# Minibinder contacts on a Zn-ribbon OB-fold protein

This site posed the problem of covering exposed aromatic and aliphatic side chains while satisfying the polar backbone groups between them. The target was a Zn-ribbon domain-containing OB-fold protein from Halobacteria, and the binder had 94 residues. Nothing was tested at the bench; all structures and effects on binding were computed.

Target: MAEPVITETPEGVPRVERTAKRFYDGLEEGVIWGTHCNDCEEHSFPPMTACRSCGSRDIEFTEMSGRGSLQYYSSTMLPSYRFRDEDRMAYGMVQLDEGPYFFTKIEGVDFSSPEAIQEGNEELPVDVVGKPEEVGGSTILVFEVEE

Starting binder: EKVIVEVKYKDGDKEYLYLRFEKDKYLLEAVLDLKKGNVWGTIRDKKNGKYLAAFAFPDFPPDAEKLSPKELAKILVEIFEKAINFYEKAKEKQ

Computed backbone of the complex, before any changes:
């Protein structure tokens, strides 16, 4: 297994970085940005400088609906560095109504035991709504099961 | 598998680190907000560049610039490997 390496490279502006600020600034204002391709009509999420499907650069920022369906979830034990507690989190994959798959923190699911997670996954897909949420001084996009 | 730090850059009052990670058939490209510790990115097929999914991990250490390069790489590898594993499990269910 190759050992991980961090290298320094000359400063540049990679493709994805221009959309990161727009995305997070949007969340702070209650807007979920993506991009729409004028050539193939596909949406990209997170927002991108080129279409995820056809590669066209004829794209524009567009407000995403914030709606989708939860396809899968489980718990994760990623370290919590912002908070002192070591809580597990529910993470899941959402298919946005606009098409793209995105996974992040999920709220409103039962992840109290392996059995609960298995039973919950048997009930999927379910509708979810994205909401901006402050976590440790950052605003992130979380999806919550609707009703 | 490796984490490649290609660009540290500023955009307004924010500092970002562009990250690239390759393992097996996957290429992950991500951005880390160095101050807030947000990571989000994409998972692509390494051979053809096809977008497979996007991901976010909001609980990366704040003050990432104070970590040694070895410590930073270790955490990033864990995050990226978990993203791949989670994607694979999600696709197996579908």
């Amino acid at each position: 297994m190759a050992e991980p390496v961090i290298t320094e490279t000359p400063e540049g502006v990679p493709r994805v970085e221009r959309t990161a600020k727009r995305f997070y600034d949007g969340l702070e204002e209650g807007v979920i940005w993506g991009t729409h391709c004028n050539d193939c009509e596909e949406h990209s999420f997170p927002p991108m400088t080129a279409c995820r499907s056809c590669g066209s650069r004829d794209i524009e920022f567009t407000e995403m609906s914030g709606r989708g369906s939860l396809q899968y979830y489980s718990s994760t034990m990623l370290p919590s560095y912002r908070f002192r507690d070591e809580d597990r989190m529910a993470y899941g994959m959402v298919q946005l109504d606009e098409g793209p798959y995105f996974f992040t923190k999920i709220e409103g699911v039962d992840f109290s035991s392996p059995e609960a997670i298995q039973e919950g996954n048997e009930e999927l897909p379910v509708d979810v709504v994205g909401k901006p949420e402050e976590v440790g001084g950052s605003t992130i996009l979380v999806f919550e099961v609707e009703e | 598998e490796k984490v490649i730090v290609e660009v540290k850059y500023k955009d307004g009052d924010k500092e970002y680190l562009y990250l690239r990670f390759e393992k097996d058939k996957y290429l992950l490209e991500a951005v880390l907000d160095l101050k807030k510790g947000n990571v989000w990115g994409t998972i692509r097929d390494k051979k053809n560049g096809k977008y497979l999914a996007a991901f976010a991990f909001p609980d990366f250490p704040p003050d990432a610039e104070k970590l040694s390069p070895k410590e930073l790489a270790k955490i990033l590898v864990e995050i990226f490997e978990k993203a791949i594993n989670f994607y694979e499990k999600a696709k197996e269910k579908q």

Each variant was built on, and compared with, the best design so far, called the reference.

## The helix and sixth strand

With A90G, the binder was predicted to hold the target less firmly. Ala90, in the binder's helix, had rested against the target's Tyr72 and Met93, which glycine hardly reached. Losing the methyl group probably cost both packing and helix stability.

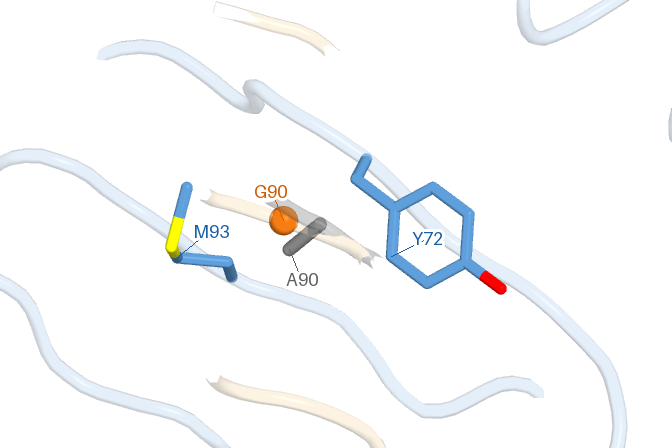
A90G beside the target's Tyr72 and Met93, with the old side chain gray, the new one orange and target residues blue. Dashes in these pictures mark polar contacts in a single prediction; the text follows the consensus of the predictions, so the two can differ.

The P61I variant performed better than the reference in the prediction and replaced it. Loop residue Pro61 had lain against the target's Tyr81, whereas isoleucine only grazed it. The binder shifted, and the backbones of its Val39 and Phe57 gained hydrogen bonds to the target's Tyr24. Freeing the loop from proline may have allowed this fit.

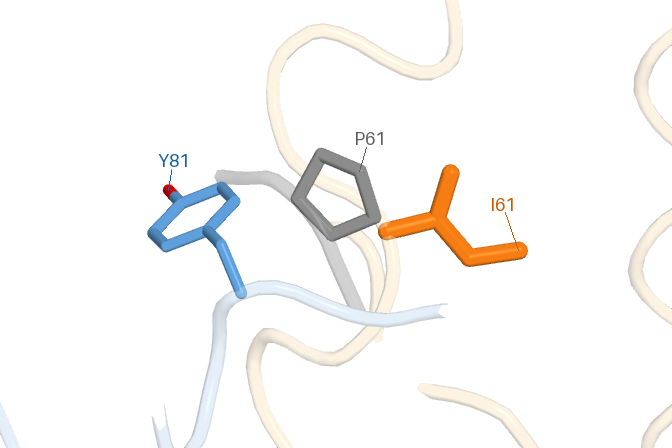
P61I beside the target's Tyr81.

A54G presumably left binding on par with the reference, and was not kept. Glycine gave up alanine's contact with the target's Pro46 but still paired with the backbone of its Tyr101 and Phe103, suggesting that this sixth-strand position worked mainly through its backbone.

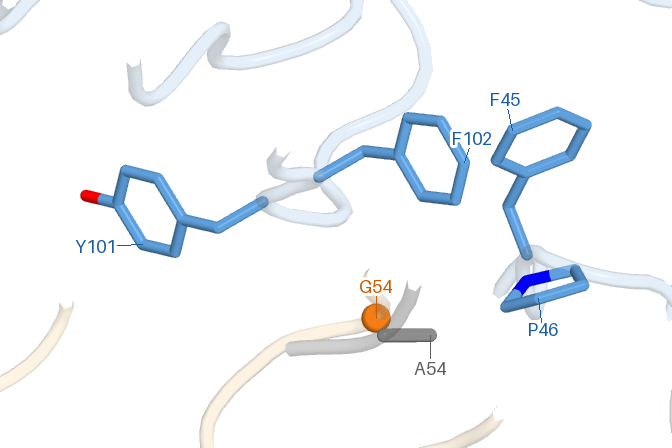
A54G with the target's Pro46, Tyr101 and Phe102.

For the variant combining E6T, K70R and F86E, predicted affinity declined sharply. The binder's Thr6 paired with the backbone of the target's Thr7, while Arg70 lacked lysine's salt bridge to the target's Glu3. Helix residue Phe86 had covered a broad patch including the target's Tyr72, Tyr91 and Phe103. Glutamate covered less and, despite a hydrogen bond to the target's Ser74, put charge among aromatic rings, a plausible but unisolated cause.

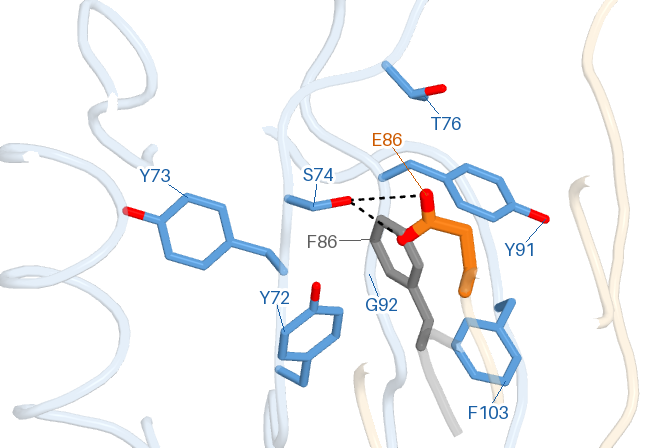
F86E with the target's Tyr72, Ser74, Tyr91 and Phe103.

## The sheet and adjoining loop

Introducing N38V decreased the binder's predicted affinity. Asn38, on the fourth strand, had leaned on the target's Tyr24; valine touched the target's Ser138 instead. The binder moved and its Val39 lost the bond to Tyr24, so a branched side chain may fit poorly here.

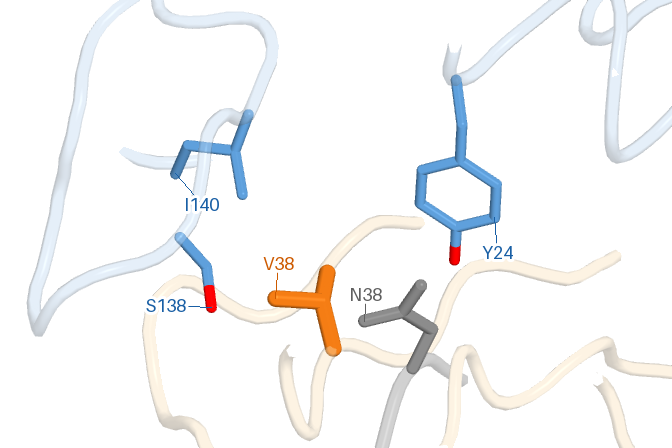
N38V with the target's Tyr24 and Ser138.

The predicted affinity conferred by E6Y, L52K and F60Y together trailed that of the reference. The binder's Tyr6 paired with the target's N-terminal strand, and position 52 remained peripheral. Loop residue Phe60 had nestled against the target's Leu78, Ser80 and Phe83, but tyrosine met the target's Gly136 instead as the binder shifted. No single change could be blamed.

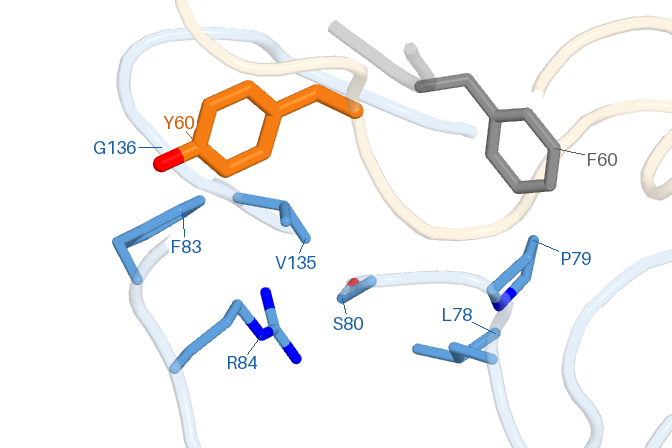
F60Y with the target's Leu78, Ser80, Phe83 and Gly136.

With Y16R, N38T and I75G, the modelled binder held the target far less firmly. On the second strand, arginine lost Tyr16's contact with the target's Glu17. In the helix, glycine lost Ile75's contact with the target's Pro79. Thr38, branched like valine, likewise traded the target's Tyr24 for Ser138, though its share of the decline was unknown.

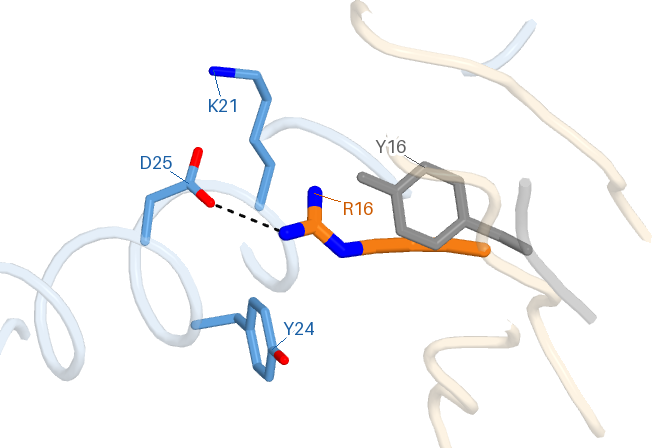
Y16R near the target's Lys21 and Tyr24, with the old binder overlaid on the new pose.

The F55H variant was predicted to perform much worse than the reference. Both rings lay against the target's Phe103 from the sixth strand, but the binder's nearby Phe57 lost its bond to the target's Tyr24. Polar histidine was probably costlier to bury against an aromatic partner.

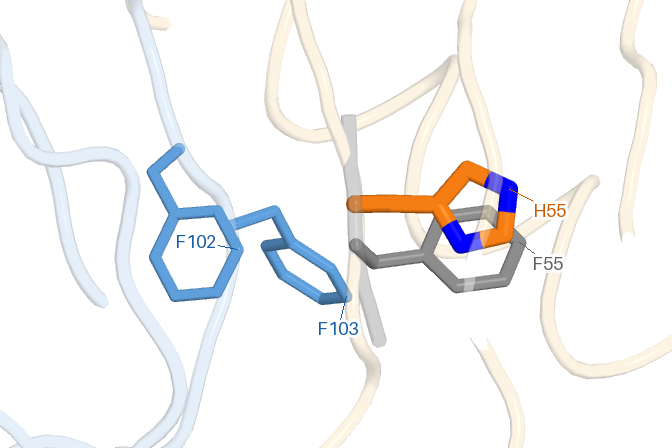
F55H beside the target's Phe102 and Phe103.

D59L presumably made the binder far inferior at binding the target. Loop residue Asp59 had formed a salt bridge and a backbone hydrogen bond with the target's Arg82. Leucine kept neither and merely brushed the target's Tyr81, suggesting that a carboxylate suited this loop better.

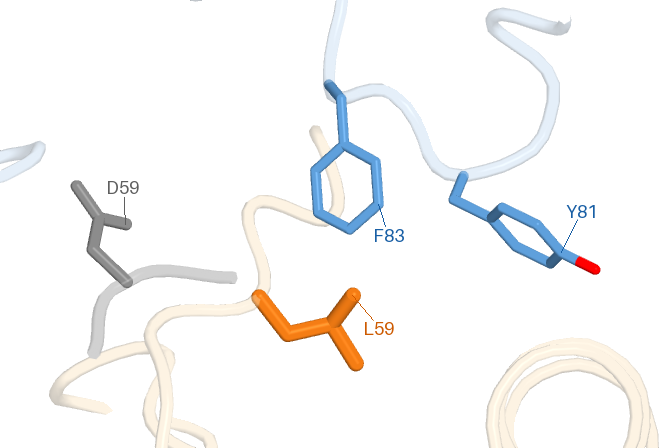
D59L near the target's Tyr81 and Phe83, with the old binder overlaid on the new pose.

For the E6S variant, computed affinity fell steeply. On the first strand, Glu6 had scarcely met the target's Thr7 and Thr9, whereas serine paired with both through the backbone. However, the binder shifted and lost its bonds from Val39 and Phe57 to the target's Tyr24. As with threonine and tyrosine here, new pairing came with a poorer result, perhaps by disturbing the fit elsewhere.

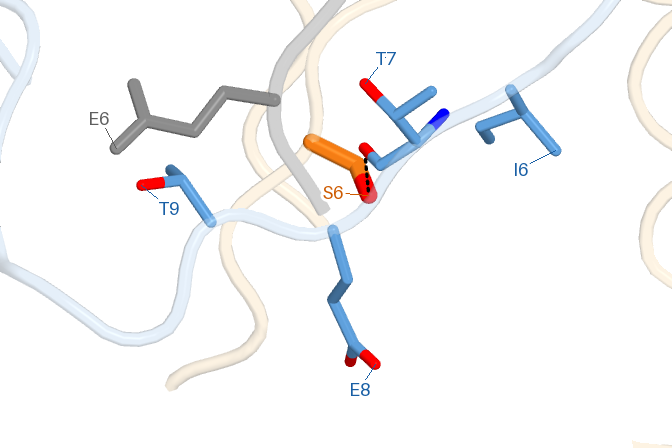
E6S alongside the target's Thr7 and Thr9.

## The target's aromatic patches

Introducing F86V lowered predicted affinity. Valine still reached the target's Tyr72, Tyr91 and Phe103, but not its Tyr73, Ser74 or Thr76. Like glutamate, it apparently covered too little of this surface.

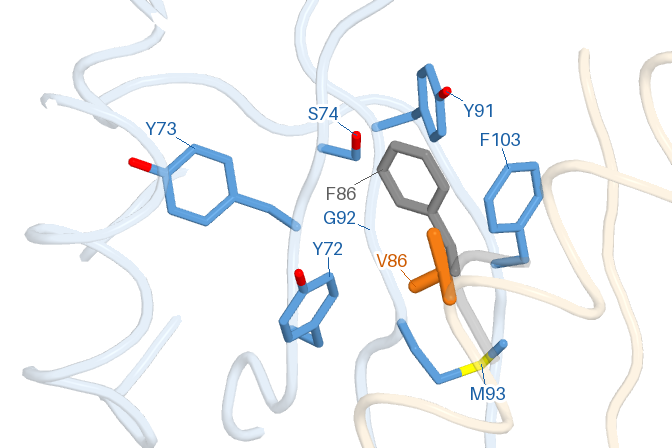
F86V with the target's Tyr72, Tyr73, Ser74, Tyr91 and Phe103.

The affinity expected with A53E fell far short of the reference's. Ala53, on the sixth strand, had sat against the target's Met93 and Tyr101. Glutamate's size and charge may have clashed there, but the variant could not be placed reliably, so its contacts were unknown.

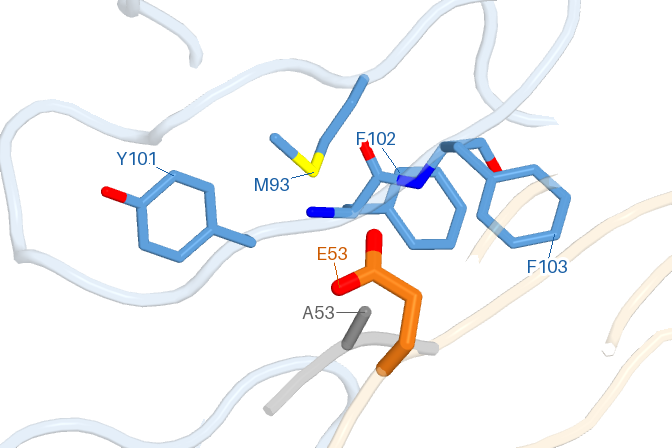
A53E near the target's Met93 and Tyr101.

With W40Y, the binder was predicted to hold the target more firmly, and it became the reference. On the fourth strand, tyrosine kept tryptophan's contacts with the target's Ala20, Pro46 and Pro47, and exchanged Thr19 and Phe23 for Val16. It also hydrogen-bonded to the Pro47 backbone, probably the advantage of carrying a hydroxyl.

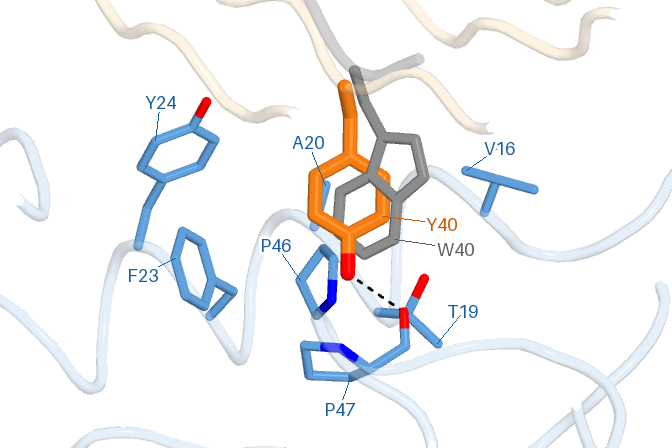
W40Y with the target's Val16, Ala20, Pro46 and Pro47.

The K82R variant performed far worse than the reference in the prediction. Arginine preserved this helix lysine's contacts with the target's Met77 and Pro79 but lost the hydrogen bond to its Thr76, and the binder shifted. The charge was unchanged, so the bulkier tip may have been responsible.

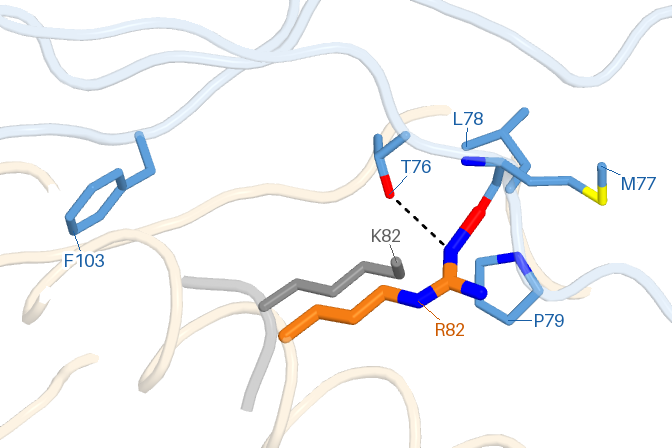
K82R with the target's Thr76, Met77 and Pro79.

Together, Y40F, I79T and Y87A presumably made binding much weaker. The binder's Phe40 lacked the hydroxyl and the bond to the target's Pro47. In the helix, threonine lost Ile79's packing on the target's Leu78, Pro79 and Phe103, and alanine lost Tyr87's contact with the target's Tyr101. Any of these could have contributed.

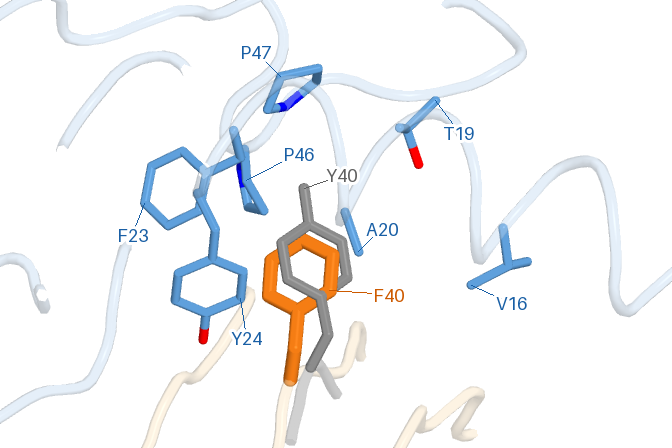
Y40F with the target's Ala20, Pro46 and Pro47.

## The target's N-terminal region and loops

For the variant with Y9K, V31L and Y51A, predicted affinity improved, and all three changes were carried forward. Lys9 reached the target's Pro10, where tyrosine had made only glancing contacts nearby. Leu31, on the third strand, added the target's Pro14 to valine's partners, Val16 and Glu17. Loop residue Ala51 gave up tyrosine's bonds to the target's Phe45 and Tyr101 but paired with its Arg52 backbone. The binder's first strand also gained pairing with the target's Val5 and Thr7. The credit could not be divided.

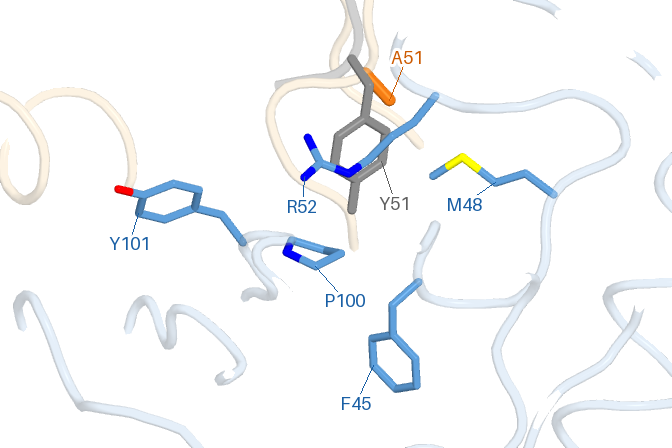
Y51A with the target's Phe45, Met48, Arg52 and Tyr101.

Introducing L31I, P58Y and K93Y greatly decreased predicted affinity. Ile31 lost leucine's contacts with the target's Pro14 and Glu17. On the sixth strand, Tyr58 kept the target's Ile140 but left its Tyr24 and Ser138. In the helix, Tyr93 lacked lysine's hydrogen bond to the target's Asn121 backbone. The binder shifted, and the individual effects remained unresolved.

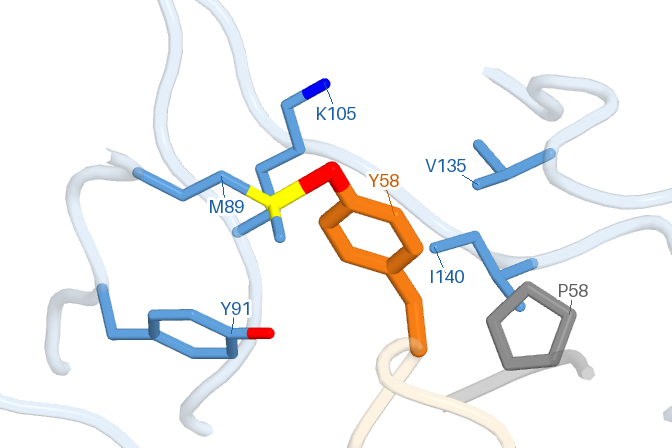
P58Y with the target's Val135 and Ile140, the old binder overlaid on the new pose.

## What the target wants

The best design carried Y9K, V31L, W40Y, Y51A and P61I. It was predicted to bind far better than the starting binder, with a confidently modelled interface.

Final binder: EKVIVEVKKKDGDKEYLYLRFEKDKYLLEALLDLKKGNVYGTIRDKKNGKALAAFAFPDFIPDAEKLSPKELAKILVEIFEKAINFYEKAKEKQ

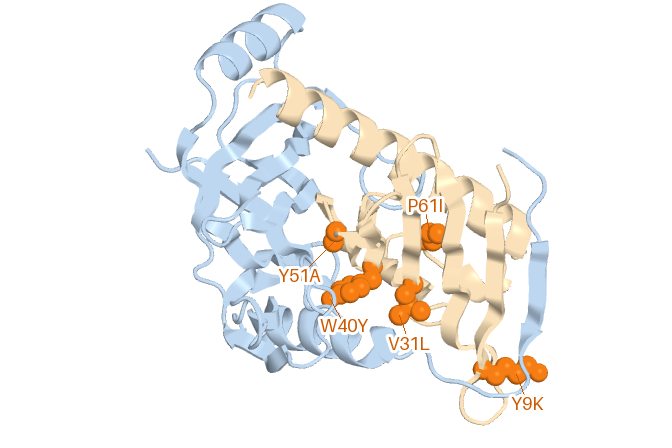
The final complex, with the target pale blue, the binder pale orange and changed side chains as orange spheres.

The predictions favored a sixth strand paired with the target's Tyr101 and Phe103 through the backbone at binder position 54, flanked by a small residue at 53 and a nonpolar ring at 55. In the helix, they favored a large aromatic at 86, alanine over glycine at 90 and lysine over arginine at 82. Elsewhere they preferred tyrosine at 40, aspartate at 59 and isoleucine over proline at 61. Lys9, Leu31 and Ala51 were supported only as a set.

They disfavored charge or polarity against the target's aromatic patches, branching at binder position 38 and every replacement tried for the binder's Glu6. Many poorer variants lost a backbone bond from the binder's Val39 or Phe57 to the target's Tyr24, so new contacts appeared most useful when those bonds survived.